# Nanobody contacts on a DUF1425 domain-containing protein

A histidine sits on one strand of the target, a DUF1425 domain-containing protein, within reach of two of the starting nanobody's binding loops, CDR1 and CDR3. All structures and binding effects described here are computed predictions, and none has been measured at the bench.

Target sequence: MMRIGLSGSVWILTALAVLTGCGGRAVSLPINPQQTLVCDDAVIAAGLQATAPTLSTPRERVRATARVRNQSDRAVTLHYRFYWYDEQGLERLPYDSDHQITVPARQDVTLISERVDPTINRVRLHIFL

Starting nanobody: EVQLVESGGGLVQAGDSLRLSCTASGRTDDIFATAWFRQAPGKEREFVSVISHFDDSTDYADSVRGRFSISADSAKNTVYLQMNSLKPEDTAVYYCAVGYAVTSSGNRRESDYEHWGQGTQVTVSS

The predicted pose of the binder on its target:
């Protein structure tokens, strides 16, 4: 009795059902939950390039920095917000505000946020227009 | 959500000293830099001085370096501009402003600042 695979078809359909949140492009997977930088598509389309936030501990504080370069010939105004989390993934007070900054053509800016509590050790940066 | 109030302006004679204050209220703990700008009659607003609240570093326009000193009192959410050896060309409306990012100009441009005070007049008579 030859076993010709429902297993192949089932796996393809199961994988597509799990991964089809990206509209039929398999390489366009949902955002990785460990991602510390979220740039909206419009930010990239405007010619901005950002680094993921880097943590440091100056003077027993926790500081996050991220560089944004404007690769275009036009000034671009961006908005951003830092989110700070404890090891359990809960966002910690005080919450950061949304801010905006205009980055001149071909220049950069360093986005920065700081906390006095060194046990708050996870950060996420959202950049949007 | 943040509000800035300048005070300490007035009429003084050349050679006098004056101290300006900028008091912030509302959400203040994410402010990276506070700066002073000034606008003389018929001129564009120009950079005067900046202090970083993260490392207390300071910078000054060349026209005021050595005469003006910027400082902060974080307990009062207040930034001061000590102005010594005042000259008639220091006559202007002085504005404080706050910014939240480190910029390529060293935080010297107006566009580096998100929130502004209403200004305080300084008049230096000869």
């Amino acid at each position: 009795m030859m076993r010709i695979g429902l297993s192949g078809s089932v796996w393809i359909l199961t994988a597509l059902a799990v991964l089809t949140g990206c509209g039929g492009r398999a390489v366009s997977l949902p955002i990785n939950p460990q991602q510390t930088l979220v740039c909206d598509d419009a930010v990239i389309a405007a010619g901005l390039q950002a680094t993921a936030p880097t943590l440091s501990t100056p003077r027993e504080r926790v500081r996050a920095t991220a560089r944004v370069r404007n690769q275009s010939d036009r000034a671009v105004t961006l908005h951003y917000r830092f989110y700070w989390y404890d090891e359990q993934g809960l966002e910690r007070l005080p919450y950061d505000s949304d801010h905006q900054i205009t980055v001149p053509a071909r220049q950069d800016v360093t986005l920065i946020s700081e906390r006095v509590d060194p046990t708050i050790n996870r950060v996420r940066l959202h950049i949007f227009l | 959500e943040v509000q800035l109030v300048e005070s300490g302006g007035g009429l003084v004679q050349a050679g006098d000293s004056l101290r300006l204050s900028c008091t912030a209220s509302g959400r203040t703990d994410d402010i990276f830099a506070t700066a002073w700008f000034r606008q003389a009659p018929g001129k564009e607003r120009e950079f005067v001085s900046v202090i970083s609240h993260f490392d207390d570093s300071t910078d000054y326009a060349d026209s005021v370096r050595g005469r003006f000193s910027i400082s902060a009192d974080s307990a009062k959410n207040t930034v001061y501009l000590q102005m010594n050896s005042l000259k008639p060309e220091d006559t202007a409306v002085y504005y404080c402003a706050v910014g939240y990012a480190v910029t390529s100009s060293g935080n010297r441009r107006e566009s580096d600042y998100e929130h502004w005070g209403q200004g305080t007049q300084v008049t230096v008579s000869s």

That histidine is His99, with each chain numbered sequentially rather than by an antibody scheme. Each mutant is built on the best design so far and compared with it.

## CDR2 and CDR1 contacts

Asp55Ser changes a CDR2 aspartate that only grazes target Arg59. The predicted effect is strongly negative, and the mutant cannot be placed reliably on the target. The aspartate may offer a useful charge near the arginine or help shape its own loop.

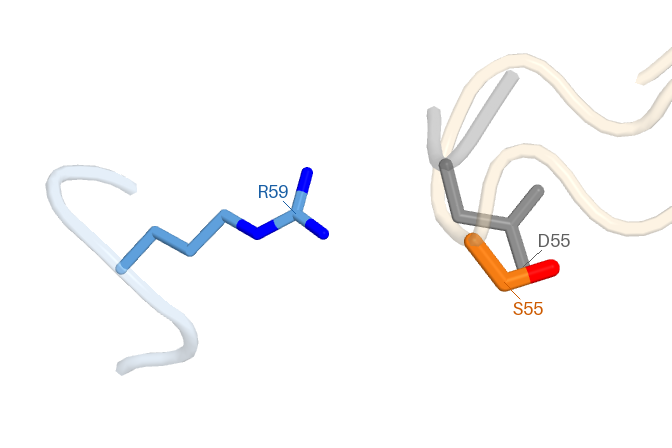
Asp55Ser beside target Arg59, with the old side chain gray, the new one orange and target residues blue, as in the other close-ups. Throughout, dashed lines are the polar contacts of just the one model drawn; the text goes by what most predictions agree on, which may be fewer bonds.

Asp30Gln replaces a CDR1 aspartate that hydrogen-bonds to target His99. The swap is predicted to boost binding and is carried forward. Glutamine bonds instead to target Ser113 and the backbone of target Glu114, probably helped by its longer reach and an amide that can donate hydrogen bonds. Elsewhere, binder Phe54 gains contact with target Thr65, and binder Ser104 bonds to the backbone of target Asp108.

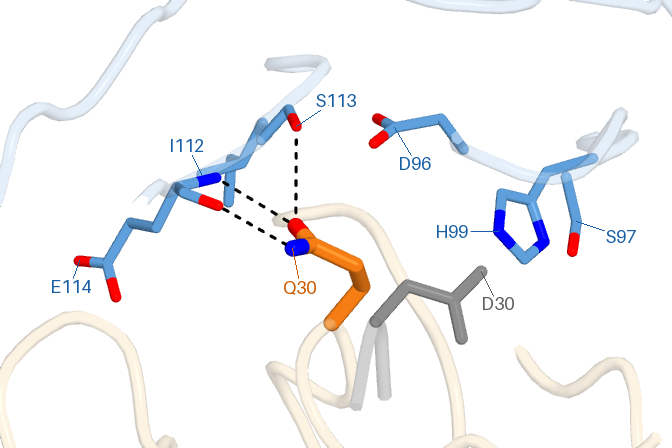
Asp30Gln near target His99, Ser113 and Glu114.

## CDR3 against the target's strands

Ala101Gln enlarges a CDR3 alanine that lightly touches target Tyr80 and the strand from Val109 to Ile112. This mutant is far inferior by the score and has no dependable bound arrangement. A long polar side chain probably fits poorly in this tight, largely nonpolar spot.

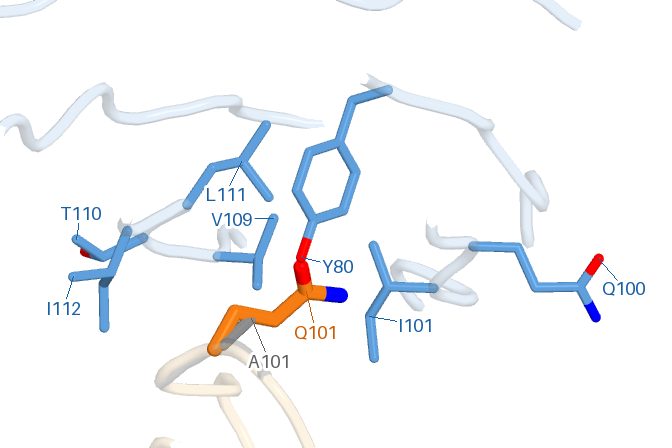
Ala101Gln laid onto the earlier design's pose, near target Tyr80, Ile101 and Leu111.

Ala101Trp puts an aromatic ring system at the same position beside target Tyr80 and Leu111. Predicted binding is sharply diminished, again without a trustworthy pose. Since polar and hydrophobic replacements both fail, size is the likely problem.

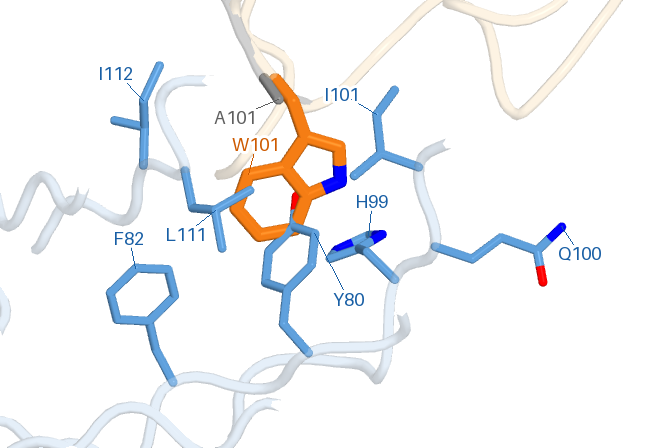
Ala101Trp laid onto the earlier design's pose, near target Tyr80, Phe82 and Leu111.

Glu114Ala trims a CDR3 glutamate that rests against target His99 and hydrogen-bonds to it. The predicted effect is large and negative. Alanine merely brushes target Gln100, while binder Gln30 gives up its bond to the backbone of target Glu114 and engages target Asp96, Ser97 and His99. The cost could come from the lost histidine contact, the shift in CDR1, or both.

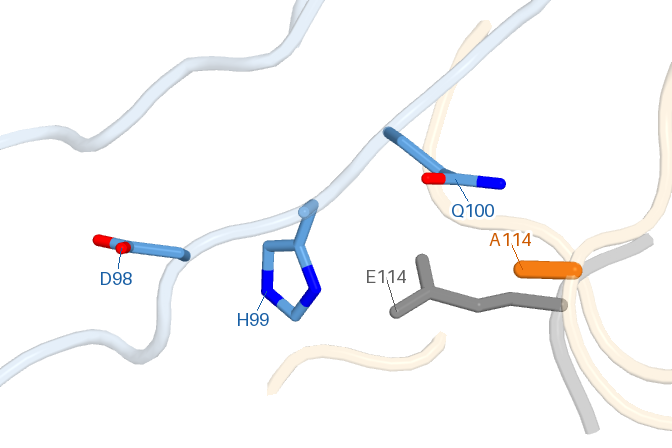
Binder swap Glu114Ala beside target Asp98, His99 and Gln100.

Thr103Leu changes a CDR3 threonine in marginal contact with target Ile101, Asp108 and Val109. The mutant is superior by the score and becomes the best design so far. Leucine settles against target Ile101, Val103 and Val109, a hydrophobic patch that it probably covers better than the short, polar threonine. Its neighbors gain packing too: binder Ala101 against target Ile101, Ser104 against target Asp108, and Ser105 against target Gln107.

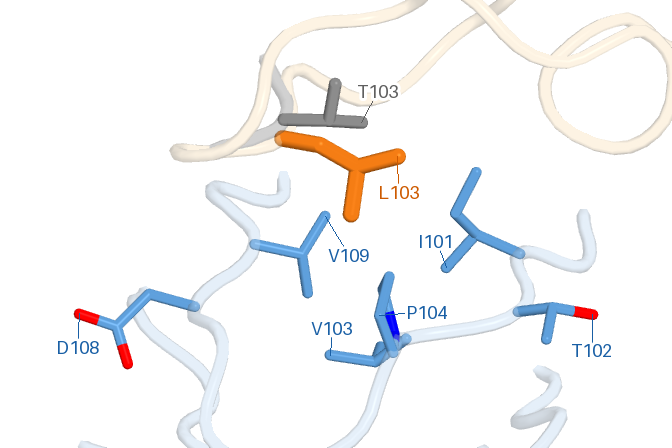
Thr103Leu among target Ile101, Val103 and Val109.

## Around target His99 and Ile112

Gln30Asp restores the original aspartate in place of the glutamine bonded to target Ser113 and the backbone of target Glu114. The predicted effect is neutral, and Gln30 stays. Aspartate returns to its bond with target His99. With Leu103 present, either arrangement seems adequate, so glutamine's earlier advantage may depend on the rest of the interface.

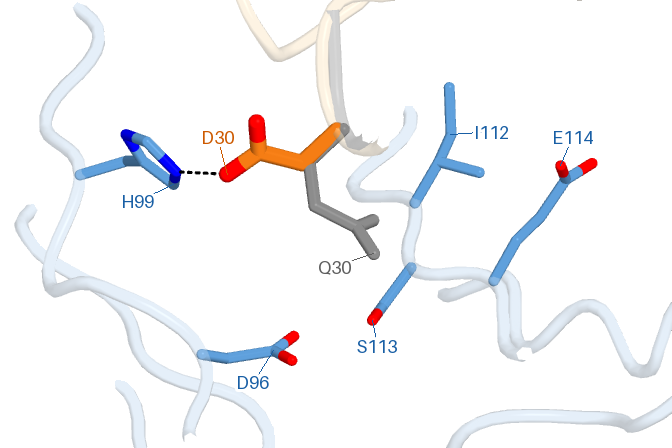
Gln30Asp near target His99, Ser113 and Glu114.

Glu114Arg reverses the charge of the binder glutamate that now bonds to target His99 and the backbone of target Gln100. The swap is predicted to diminish binding. Arginine finds no lasting partner, and binder Gln30 leaves target Ser113 and Glu114 for His99. As with alanine, a local loss comes with a CDR1 rearrangement, and either could be responsible.

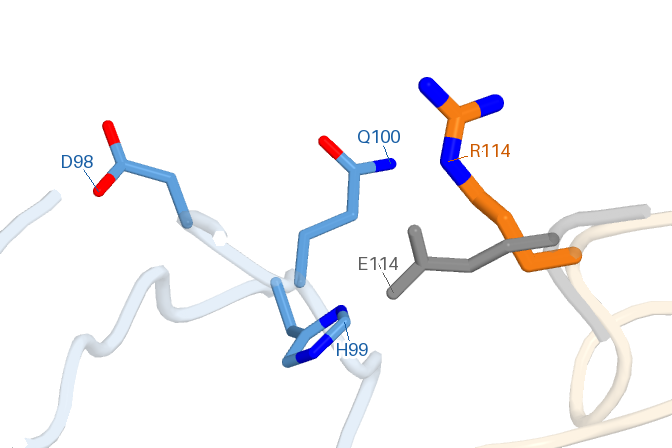
Binder swap Glu114Arg beside target Asp98, His99 and Gln100.

Phe32Leu replaces a CDR1 ring lying against target Ile112 and Glu114. By the score, the mutant is inferior. Leucine keeps only the Ile112 contact, binder Gln30 loses part of its hold on that strand, and binder Phe54 leaves target Thr65. The broad ring probably spans this surface better than a branched chain.

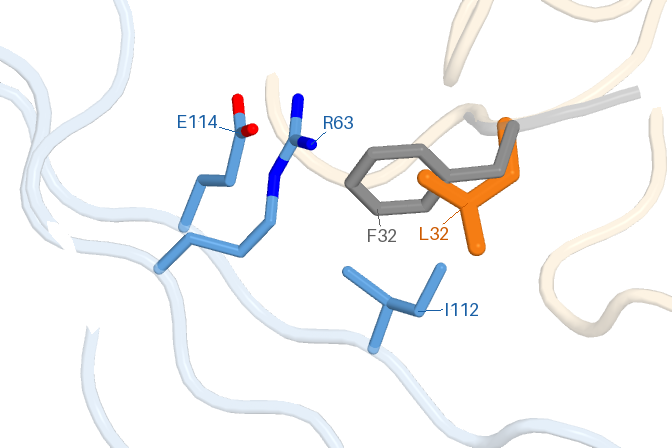
Phe32Leu beside target Arg63, Ile112 and Glu114.

Phe32Gly removes that same side chain from target Ile112 and Glu114 altogether. Here the predicted effect is strongly negative. Glycine hardly reaches Ile112, binder Val102 loses its packing there, and binder Phe54 comes away from target Arg63. The trend from phenylalanine through leucine to glycine suggests that nonpolar bulk here supports several neighboring contacts.

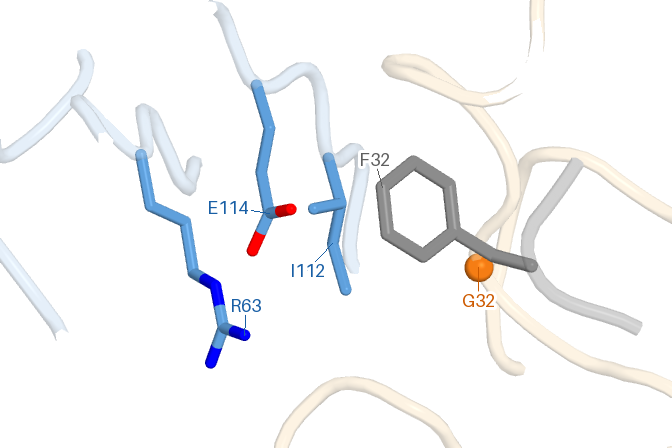
Phe32Gly beside target Arg63, Ile112 and Glu114.

## Along the CDR3 loop

Ser105Tyr enlarges a serine that sits against target Gln107. Binding is predicted to diminish greatly. Tyrosine keeps that contact and adds target Pro104, but binder Leu103 loses target Val103, and binder Gln30 no longer packs against target Ser113. The ring may gain its extra contact by nudging the loop off the hydrophobic patch.

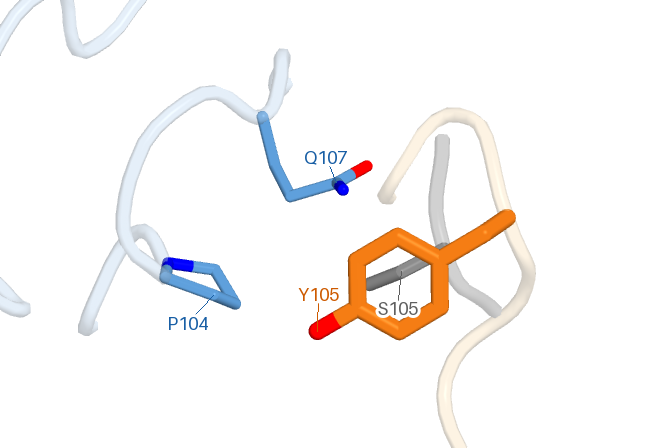
Ser105Tyr beside target Pro104 and Gln107.

Tyr100Arg changes a tyrosine that leans on target His99 and bonds through its own backbone to target Tyr80. The result is far inferior by the score, with no reliable placement on the target. A flexible, positively charged chain is probably a poor substitute for a flat ring against the histidine.

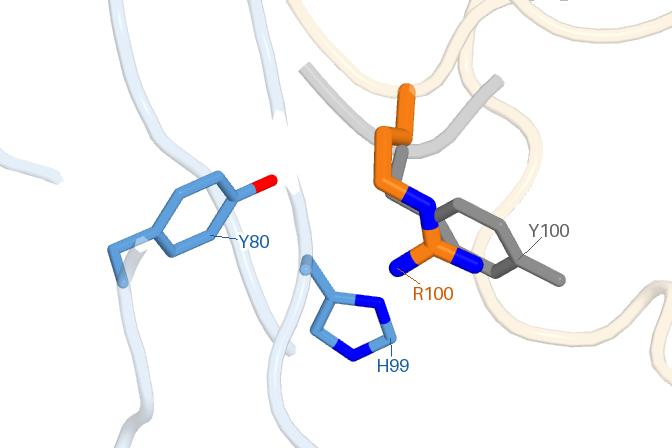
Tyr100Arg near target Tyr80 and His99.

Asp112Asn neutralizes a binder aspartate resting against target Ile101. Its predicted effect is negative. Asparagine only skims Ile101, and binder Ala101 moves from that residue to target Leu111, among other small shifts. Isoleucine has no use for a charge, so the carboxylate may matter for the shape of CDR3 instead.

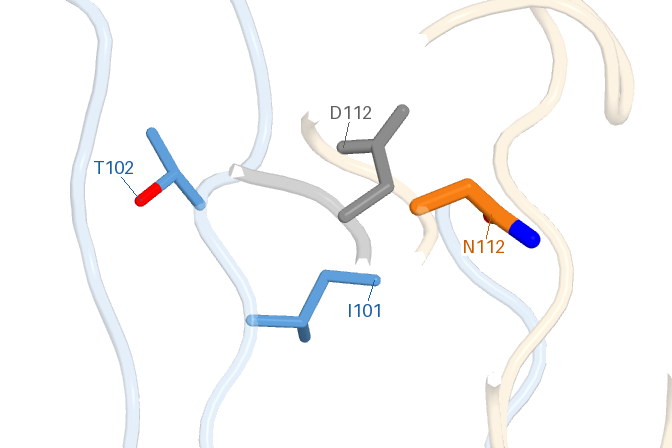
Asp112Asn beside target Ile101 and Thr102.

## CDR1 behind the contact surface

Ala33Val adds two methyl groups to a residue next to binder Phe32 that has no persistent target contact. The predicted effect is positive, and the swap is kept. Valine makes no steady contact either, while binder Phe54 loses target Thr65 and binder Arg109 loses a bond to the backbone of target Thr102. The contacts do not explain the gain, though better packing within the nanobody is one possibility.

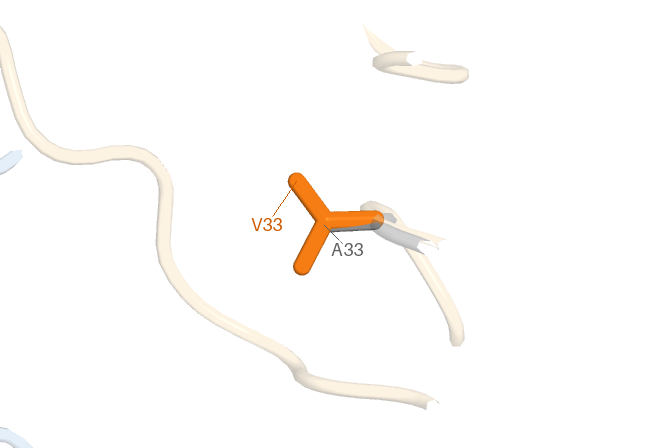
Ala33Val, with no target residue close enough to be drawn.

## CDR3 strand pairing and polar contacts

Val102Asp puts a charge on a residue whose backbone pairs with that of target Thr110. The mutant is inferior by a wide margin in the score. The backbone bond survives, but binder Gln30 trades its bonds to target Ser113 and Glu114 for one to Asp96, and binder Phe32 loses target Glu114. A carboxylate is probably costly to bury near target Ile112 and may unsettle the adjoining CDR1.

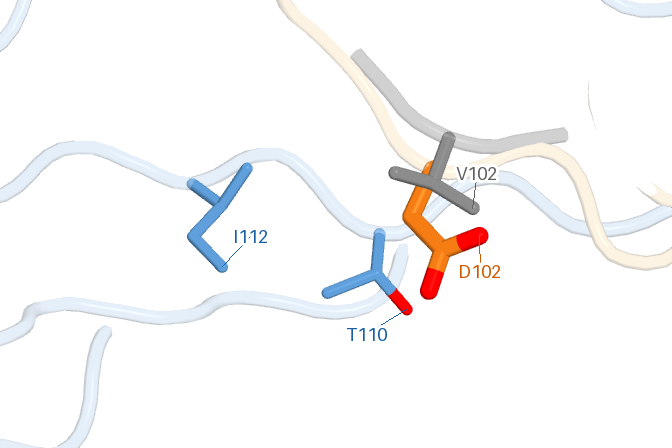
Val102Asp beside target Thr110 and Ile112.

Ser105Thr adds a methyl group to the serine against target Gln107. Predicted binding is essentially unchanged, and serine stays. Threonine makes the same contact, suggesting room for a small addition, though not for a tyrosine ring.

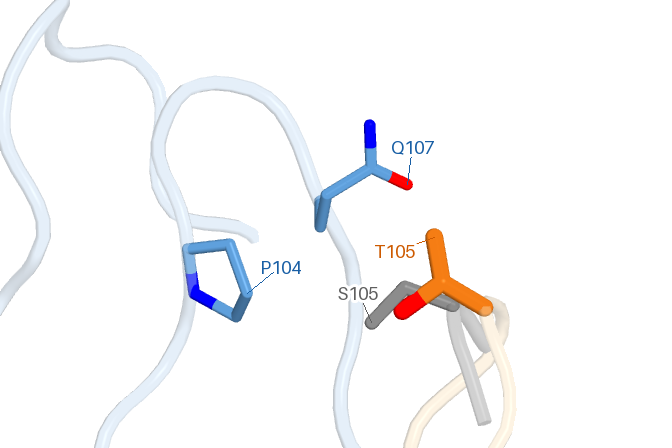
Ser105Thr beside target Pro104 and Gln107.

Glu114Ser shortens the binder glutamate bonded to target His99 and the backbone of target Gln100. The mutant is about level by the score, so glutamate is retained. Serine has no stable target contact, and binder Asp112 loses target Ile101, but binder Arg109 regains its bond to the backbone of target Thr102. The glutamate's bonds thus appear dispensable in this design. Binder Gln30 keeps its contacts here, unlike in the alanine and arginine mutants, which may explain the difference, although those were built on earlier designs.

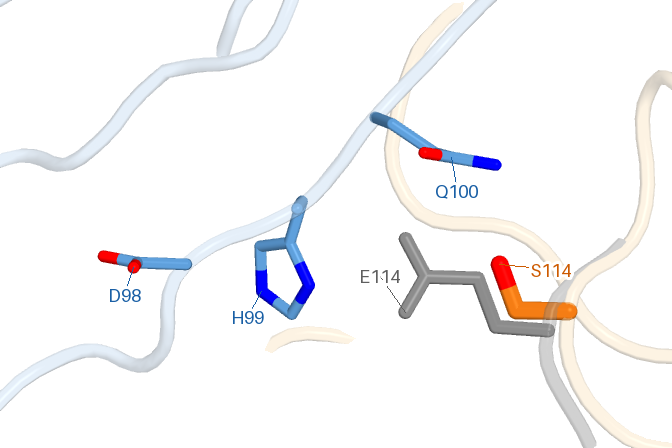
Binder swap Glu114Ser beside target Asp98, His99 and Gln100.

## The whole interface

The best design overall is Asp30Gln + Ala33Val + Thr103Leu. It is far superior to the start by the score, and its interface is predicted with confidence.

Final nanobody: EVQLVESGGGLVQAGDSLRLSCTASGRTDQIFVTAWFRQAPGKEREFVSVISHFDDSTDYADSVRGRFSISADSAKNTVYLQMNSLKPEDTAVYYCAVGYAVLSSGNRRESDYEHWGQGTQVTVSS

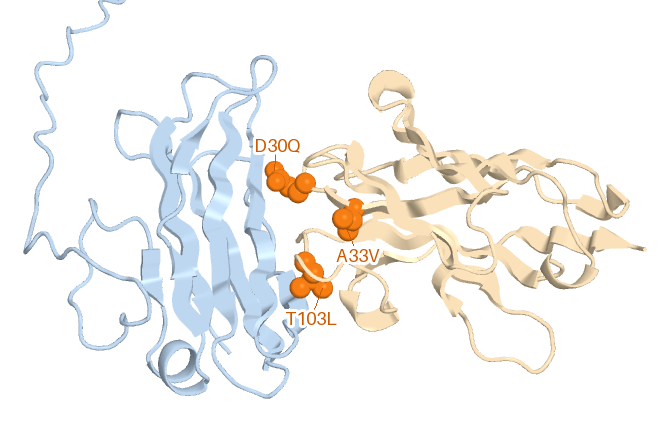
The final complex, with the target pale blue, the binder pale orange and the side chains changed by Asp30Gln + Ala33Val + Thr103Leu as orange spheres.

The predictions favor a binder that pairs its CDR3 backbone with target Asp108 and Thr110 and covers the nonpolar surfaces nearby. That means leucine at binder position 103 over target Ile101, Val103 and Val109, phenylalanine at 32 over target Ile112, and tyrosine at 100 against target His99. They also favor binder alanine at 101, valine at 102 and a small residue such as serine or threonine at 105. Binder Val33, Asp55 and Asp112 are preferred for reasons their direct contacts leave unclear.

Some polar positions on the binder allow a choice: glutamine or aspartate at 30 once Leu103 is present, and glutamate or serine at 114 in the final design. The predictions argue against bulk at 101 or 105, a smaller side chain at 32, aspartate at 102, arginine at 100, alanine or arginine at 114, and loss of the carboxylate at 55 or 112.